How does a binder grip a surface where oily side chains lie among polar ones? Covering hydrocarbon is generally favorable, but a polar group taken out of water needs a new partner. This site, formed by helices and loops of an rRNA methyltransferase from Bacillales, poses both problems.

The target sequence, possibly a single domain: MWKLIDGKLIQTTDTSRVKFRTNVSKSIIDQLNTLAIQYDTHPNYLLESGLQAVLKQGVIQFDKKSRPKDRIQYKTTYDKELLLEIKDFAKAHKLSANDVLEYSVHFIDFNSVKKRSYKYRIEKL

The starting binder, a nanobody: EVQLVESGGGLVQPGGSLRLSCAASGFTFSLSGMSWVRQAPGKGLEWIGRISFLSGTIYNPSLKSLVTISRDNSKNTLYLQMNSLRAEDTATYYCATDKGGSVEVEAFEYWGQGTTVTVSS

Folding the sequences together gives this model.
């Protein structure tokens, strides 16, 4: 993250984010990567958008028979407080974090997702 | 401009089946969550179900066994299949878009004008 302070561009570290490992459908991961490029964003921002929507709803219609067979390891960063809420939400519904993550992709709001930051220059088109 | 146009309504006998369509334009249909909602005469809005941009569905639990929602992104069209229709299924049926997965009808952004289904013995 870059901020302009006293006329100098200073790089800062976002300590509110943590790495977390999950096992998520490869098909879903591939679709997130494609969409992240298309929307000039990062896959974890798309995921967080969907997770926030699910927490706001407070309910989940999960079907254990619909669990994917193509889960692979997926490690990325999340907002620390959001991740804690998701773990609690999953526990309360007797589901795994993987289940909640995959369910939440269905609720991504593409109009409100953060854009990728371009740190090296400012260009006008 | 966003447009949603429902079709396929009409008169059907009890026990019959009907498929409704919703033609969408003016937005990126393939990336949008879509819902069906109905309103029986003299009653409030009842959410039927939602289909995500990945074709995942969730349903109102009281209607889950009676309805199936599908989509065809190549035709920008949303479908509602209804089976074993009863008199209480008489209503105006609407399609709608949402912002980020809301299932609360008050939060839906764009609505069609509706198509009327009458189930009469």
């Amino acid at each position: 993250m870059w901020k302009l302070i006293d006329g100098k561009l200073i790089q800062t570290t976002d300590t509110s984010r943590v790495k977390f490992r999950t096992n998520v459908s490869k098909s879903i991961i591939d679709q997130l990567n494609t969409l992240a490029i298309q929307y000039d964003t990062h896959p974890n921002y798309l995921l967080e958008s969907g997770l926030q929507a699910v927490l706001k709803q407070g309910v989940i219609q999960f079907d254990k028979k619909s669990r994917p067979k193509d889960r692979i390891q997926y490690k990325t960063t999340y907002d620390k407080e959001l991740l804690l809420e998701i773990k609690d939400f999953a526990k309360a519904h007797k589901l795994s974090a993987n289940d909640v993550l995959e369910y939440s992709v269905h609720f991504i709001d593409f109009n409100s997702v953060k854009k990728r930051s371009y740190k090296y220059r400012i260009e006008k088109l | 401009e966003v447009q949603l146009v429902e079709s396929g309504g009409g008169l059907v006998q009890p026990g019959g089946s009907l498929r409704l369509s919703c033609a969408a334009s003016g937005f990126t249909f393939s990336l949008s969550g879509m819902s069906w909602v109905r309103q029986a005469p003299g009653k409030g809005l009842e959410w039927i179900g939602r289909i995500s941009f990945l074709s995942g569905t969730i349903y109102n639990p009281s209607l889950k066994s009676l309805v199936t929602i599908s989509r065809d992104n190549s035709k920008n069209t949303l479908y509602l299949q209804m089976n074993s229709l009863r008199a209480e299924d008489t209503a105006t049926y609407y399609c709608a878009t949402d912002k980020g997965g809301s299932v609360e009808v008050e939060a839906f952004e764009y609505w069609g004008q509706g198509t009327t289904v009458t189930v009469s013995s």

Numbering runs sequentially along each chain and follows no antibody scheme. Nothing here is measured in a lab: structures are computed, and each effect is judged by how a prediction model rates the interface.

Initially, the binder's CDR2 loop lies across target L35, V105, H106, F107 and F110 and reaches Q61. CDR1 meets target Y39, and CDR3 meets target Q57. Each design is built from, and compared with, the best so far, called the reference.

## L54K

What's the likely effect of L54K? Likely a loss in binding. In CDR2, binder L54 rests against target V105 and H106, and with lysine the model cannot place the binder reliably. A charge may be costly beside this largely nonpolar patch. Leucine stays.

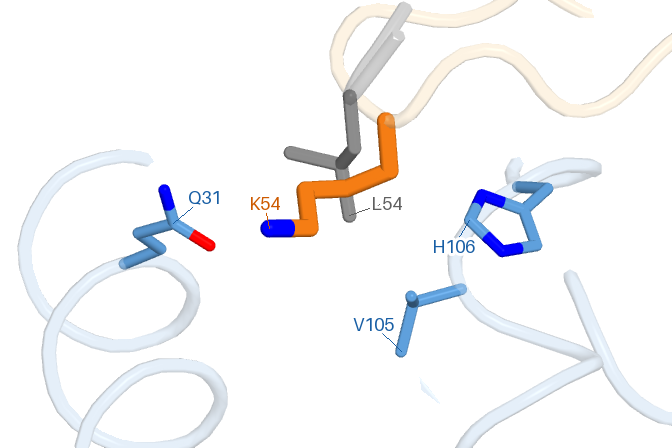
L54K near target Q31, V105 and H106, with the old side chain gray, the new one orange and target residues blue. In every panel, a dashed line is a polar contact in that particular model; some don't hold up in repeat predictions, and the text doesn't count them.

## L31Y, F53H and I58L

Would L31Y, F53H and I58L hurt how this binder sticks to the target? Yes, they're predicted to hurt. In the reference, binder L31 touches target Y39, binder F53 covers target L35, V105 and F110, and binder I58 meets target Q61 and F107. The variant has no dependable bound arrangement. Histidine may be too polar for that oily cluster, but any of the three replacements could be responsible.

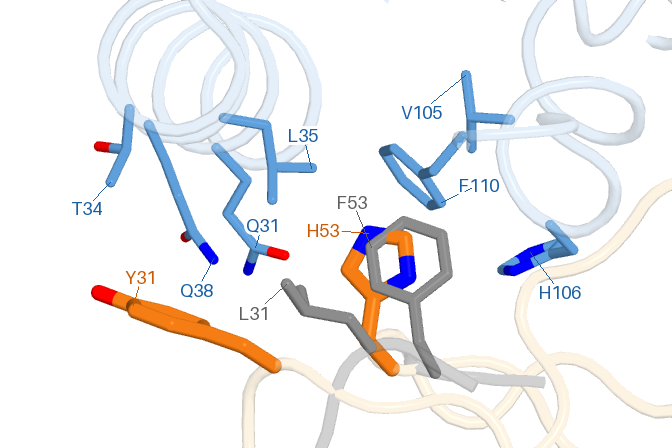
F53H and L31Y near target L35, Q38, V105 and F110.

## G100Y and E104G

Is the G100Y and E104G variant predicted to bind more strongly? No, it appears comparable. In CDR3, glycine 100 only grazes the target, while tyrosine hydrogen-bonds to target Q57 through its backbone. Binder position 104 makes no lasting contact either way, and binder L54 loses target V105. Gain and loss may cancel, and the reference stands.

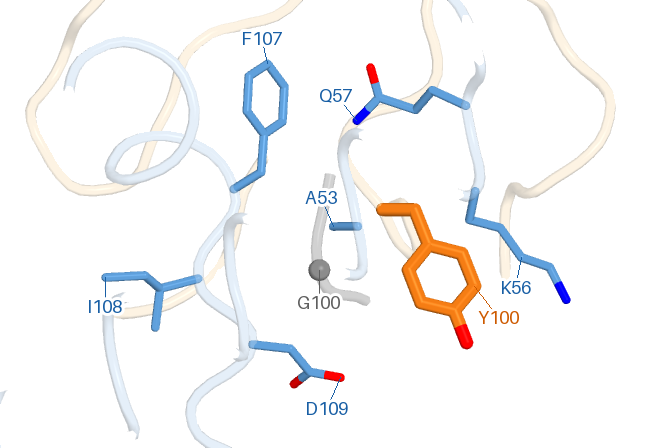
G100Y near target A53, Q57, F107 and D109.

## L31V, S52R and G101N

What should we expect from L31V, S52R and G101N? A predicted loss in binding. All three alter contact residues: binder L31 meets target Y39, binder S52 hydrogen-bonds to target H106, and the backbone of binder G101 bonds to target Q57. Arginine may crowd a space that suits serine, though the variant's placement is uncertain and no replacement is isolated.

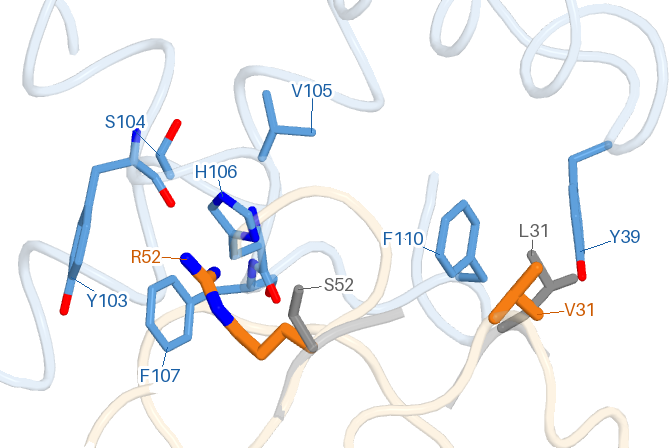
L31V and S52R laid onto the earlier design's pose, near target Y39, H106 and F107.

## L31F, R50G and G56M

Would L31F, R50G and G56M weaken the binder's hold? Yes, that is the prediction. In CDR2, binder R50 hydrogen-bonds to the backbone of target H106 and lies against target F107. Glycine has no side chain for either job. That could explain why no convincing complex emerges, although the added bulk at binder positions 31 and 56 may also matter.

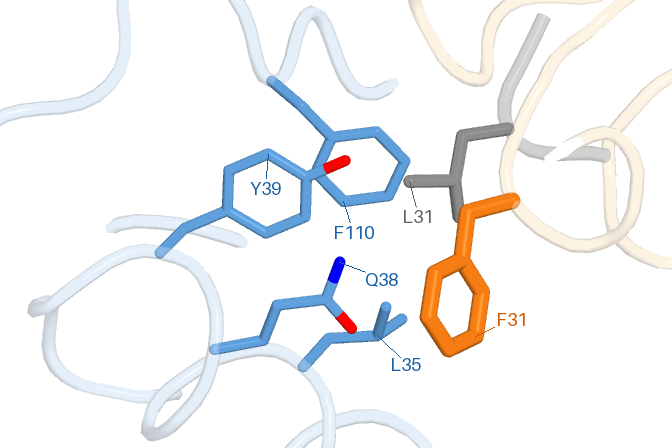
L31F near target L35, Q38, Y39 and F110.

## S52Y

Is the S52Y variant predicted to bind more strongly? No, it appears to bind more weakly. The binder's small serine sits against target H106 and hydrogen-bonds to it, whereas tyrosine leaves the binder without a reliable position. Both carry a hydroxyl, but tyrosine holds it beyond a large ring that probably does not fit.

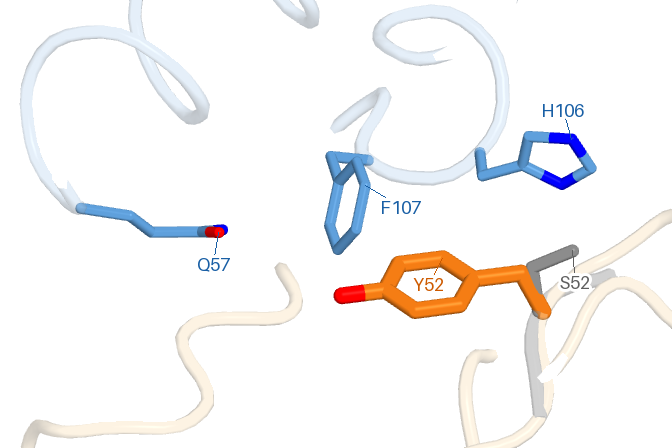
S52Y laid onto the earlier design's pose, near target Q57, H106 and F107.

## D98N and G100Y

What's the likely effect of D98N with G100Y? Likely weaker binding. Binder D98 has no persistent target contact and binder G100 only brushes the surface, so contacts do not explain why the modelled complex becomes uncertain. Because G100Y is tolerated alongside E104G, suspicion falls on D98N, perhaps through the shape of CDR3, but it is not tested alone.

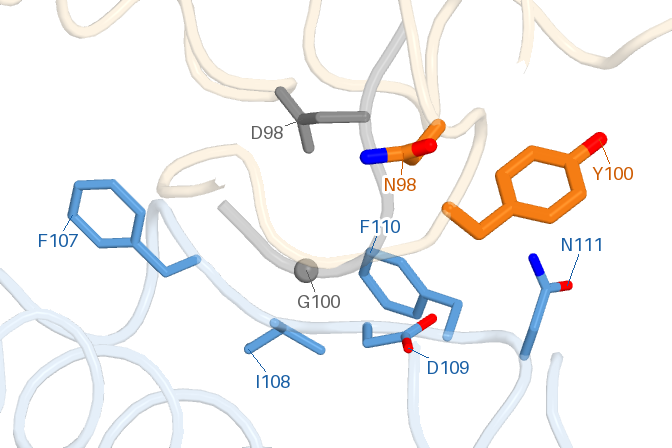
G100Y and D98N laid onto the earlier design's pose, near target F107, D109 and N111.

## S32Y, G56I and S102Y

Would S32Y, G56I and S102Y hurt binding? Yes, they're expected to. Binder S32 has no stable partner on the target, while binder G56 and S102 skim target H106 and Q57 respectively. With all three CDRs gaining bulk, the model finds no trustworthy fit, and the cause cannot be singled out. The starting design remains the reference.

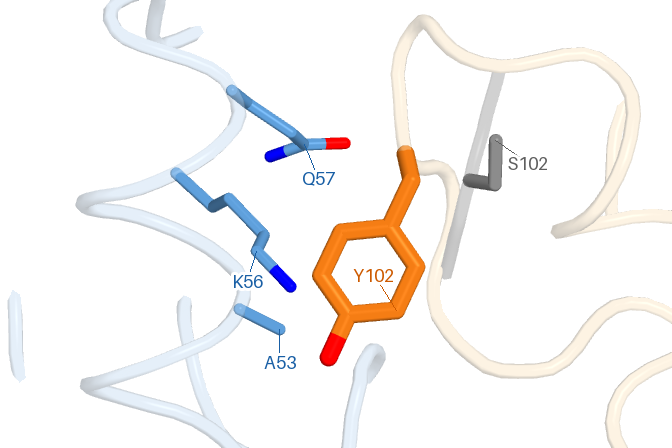
S102Y near target A53, K56 and Q57.

## V103I and E104R

Is the V103I and E104R variant predicted to bind more strongly? Yes, it appears to. Neither original CDR3 residue holds a steady contact. Now binder I103 reaches target V59 and F107, and binder R104 lies along target Q57. Elsewhere, binder F53 gains target I108 and binder L54 loses target V105.

The longer side chains plausibly cover surface that was out of reach, though the credit belongs to the pair. This design becomes the reference.

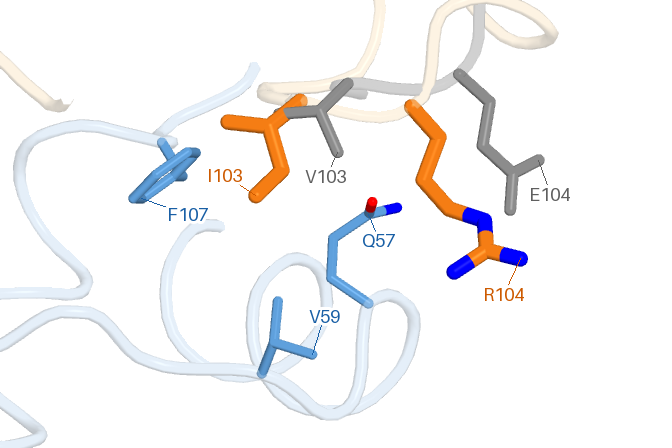
V103I and E104R near target Q57, V59 and F107.

## R50K and Y59R

What are R50K and Y59R likely to do? They bring a large predicted loss in binding. In the reference, binder R50 engages target H106 and F107, and the backbone of binder Y59 bonds to target Q61. The variant cannot be placed with confidence. Lysine keeps arginine's charge but lacks its flat, hydrogen-bonding guanidinium group, so charge alone may be insufficient. Y59R could equally disturb the end of CDR2. Neither is kept.

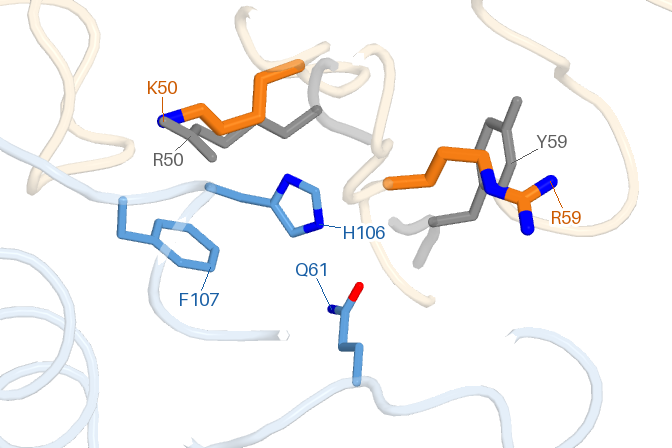
R50K and Y59R near target Q61, H106 and F107.

## G56L

Would G56L hurt how the binder sticks? Yes, it's predicted to hurt badly. Binder G56 makes only glancing contact with target H106, and leucine leaves the complex poorly defined. Glycine permits backbone shapes that other residues resist, so CDR2 may struggle to adjust in this particular sequence, but the contacts do not settle it. The reference is unchanged.

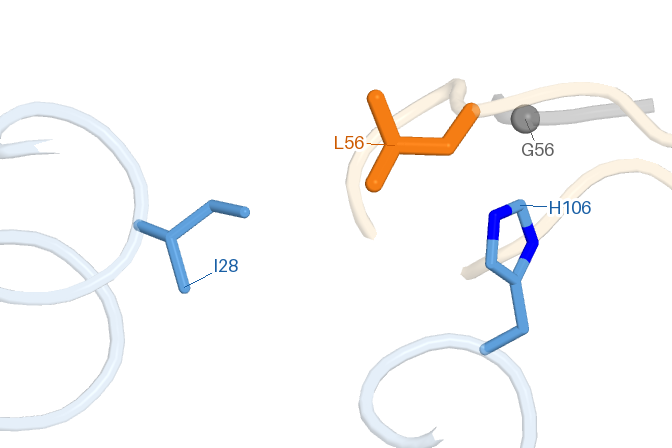
G56L near target I28 and H106.

## S102T

Is the S102T variant predicted to bind more tightly? No, it looks about the same. In the current reference, binder S102 hydrogen-bonds to target Q57. Threonine, with its extra methyl group, rests against that residue instead, and binder F53 loses target V105. The exchange seems roughly even and is not carried forward.

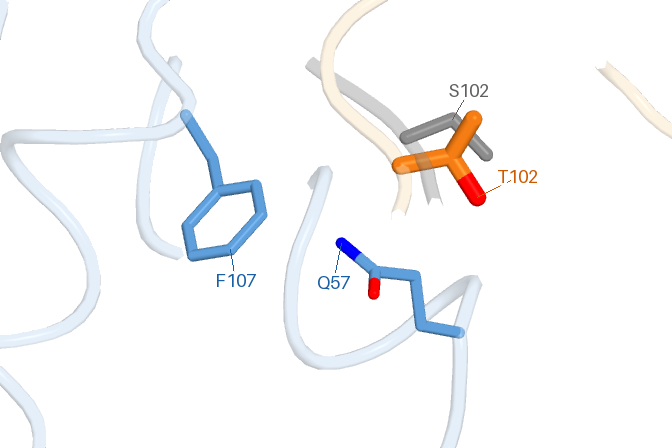
S102T near target Q57 and F107.

## G56L, S102T and A107E

What's the likely effect of combining G56L, S102T and A107E? Likely a gain in binding. Binder L56 now nestles against target I28, V105 and H106, a largely nonpolar patch suited to leucine. Binder T102 gives up serine's hydrogen bond and only grazes target Q57 and F107. In CDR3, binder E107 brushes target K56, where alanine had no regular contact. Meanwhile, binder S52 loses its hydrogen bond to target H106, and binder F53 loses target V105 and F110.

G56L alone is strongly unfavorable and S102T alone is neutral, so context matters. The CDR3 replacements may let the binder settle in a way that accommodates leucine, though their faint contacts do not show how. All three enter the reference.

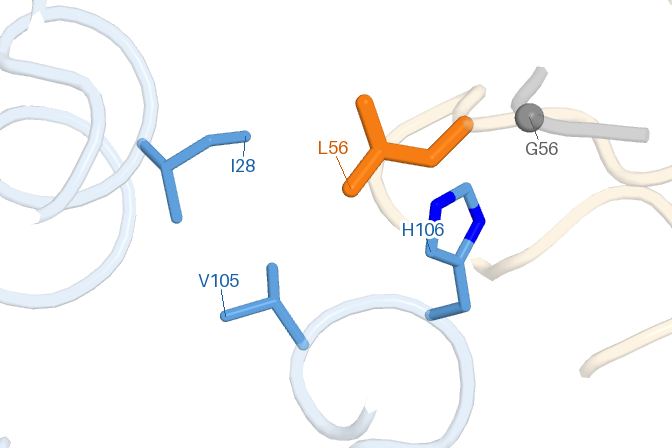
G56L near target I28, V105 and H106.

## F53L

Would F53L hurt the binder's hold? No, it's predicted to help, actually. Binder F53 touches target L35 and I108 in the reference, while leucine touches target I108 and F110. Leucine keeps this CDR2 position oily, and its smaller, nonplanar shape may fit the adjusted interface better. The replacement is kept.

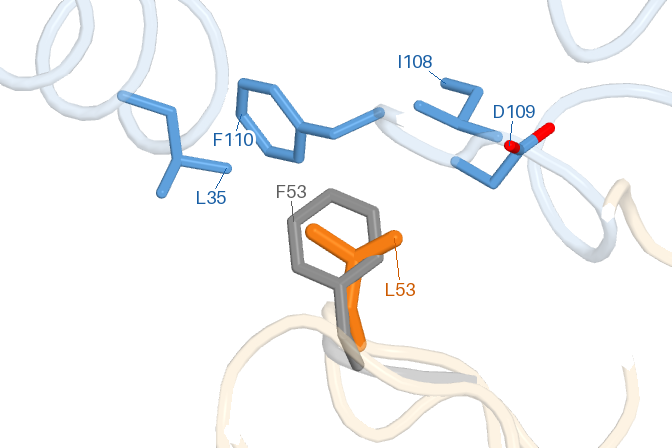
F53L near target L35, I108 and F110.

## R50E and L56I

Is the R50E and L56I variant predicted to bind more strongly? No, it appears to bind far more weakly, and no reliable complex emerges. Glutamate reverses the charge of binder R50 and cannot donate its hydrogen bond to the backbone of target H106. Isoleucine branches closer to the backbone than binder L56, which may spoil the fit against target I28, V105 and H106. Either could contribute, and neither is kept.

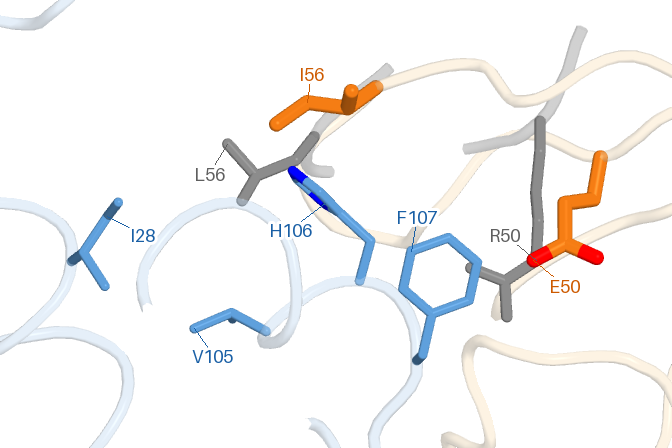
L56I and R50E near target I28, V105, H106 and F107.

## What this target wants

The best design carries F53L, G56L, S102T, V103I, E104R and A107E. Its interface is confidently modelled, and it is predicted to bind far better than the start.

Its sequence: EVQLVESGGGLVQPGGSLRLSCAASGFTFSLSGMSWVRQAPGKGLEWIGRISLLSLTIYNPSLKSLVTISRDNSKNTLYLQMNSLRAEDTATYYCATDKGGTIRVEEFEYWGQGTTVTVSS

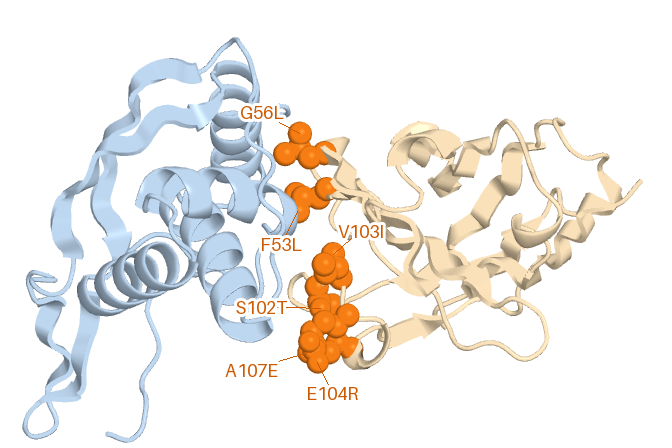
The whole final complex, with the target pale blue, the binder pale orange and side chains that differ from the start as orange spheres.

The predictions favor an aliphatic face on CDR2. Binder L53 covers target I108 and F110, binder L54 meets target I28, Q31 and L32, and binder L56 meets target I28, V105 and H106. On the flanks, binder I58 touches target Q61 and Y103, and CDR1's L31 touches target Y39 and F110.

They also favor keeping the binder's arginine at 50, against target H106 and F107, and its small serine at 52. In CDR3, they favor I103 paired with R104, the isoleucine lying on target F107. The target's polar groups find partners too: Q57 and Q61 bond to the backbones of binder I103 and Y59, and target D63 forms a salt bridge with binder framework residue K64.

The predictions argue against lysine at binder position 54 and tyrosine at 52. Every design that replaces binder R50 or L31 also fares worse, though always with other replacements present. Leucine at binder position 56 is favored only in the company of T102 and E107, so the three are best carried together.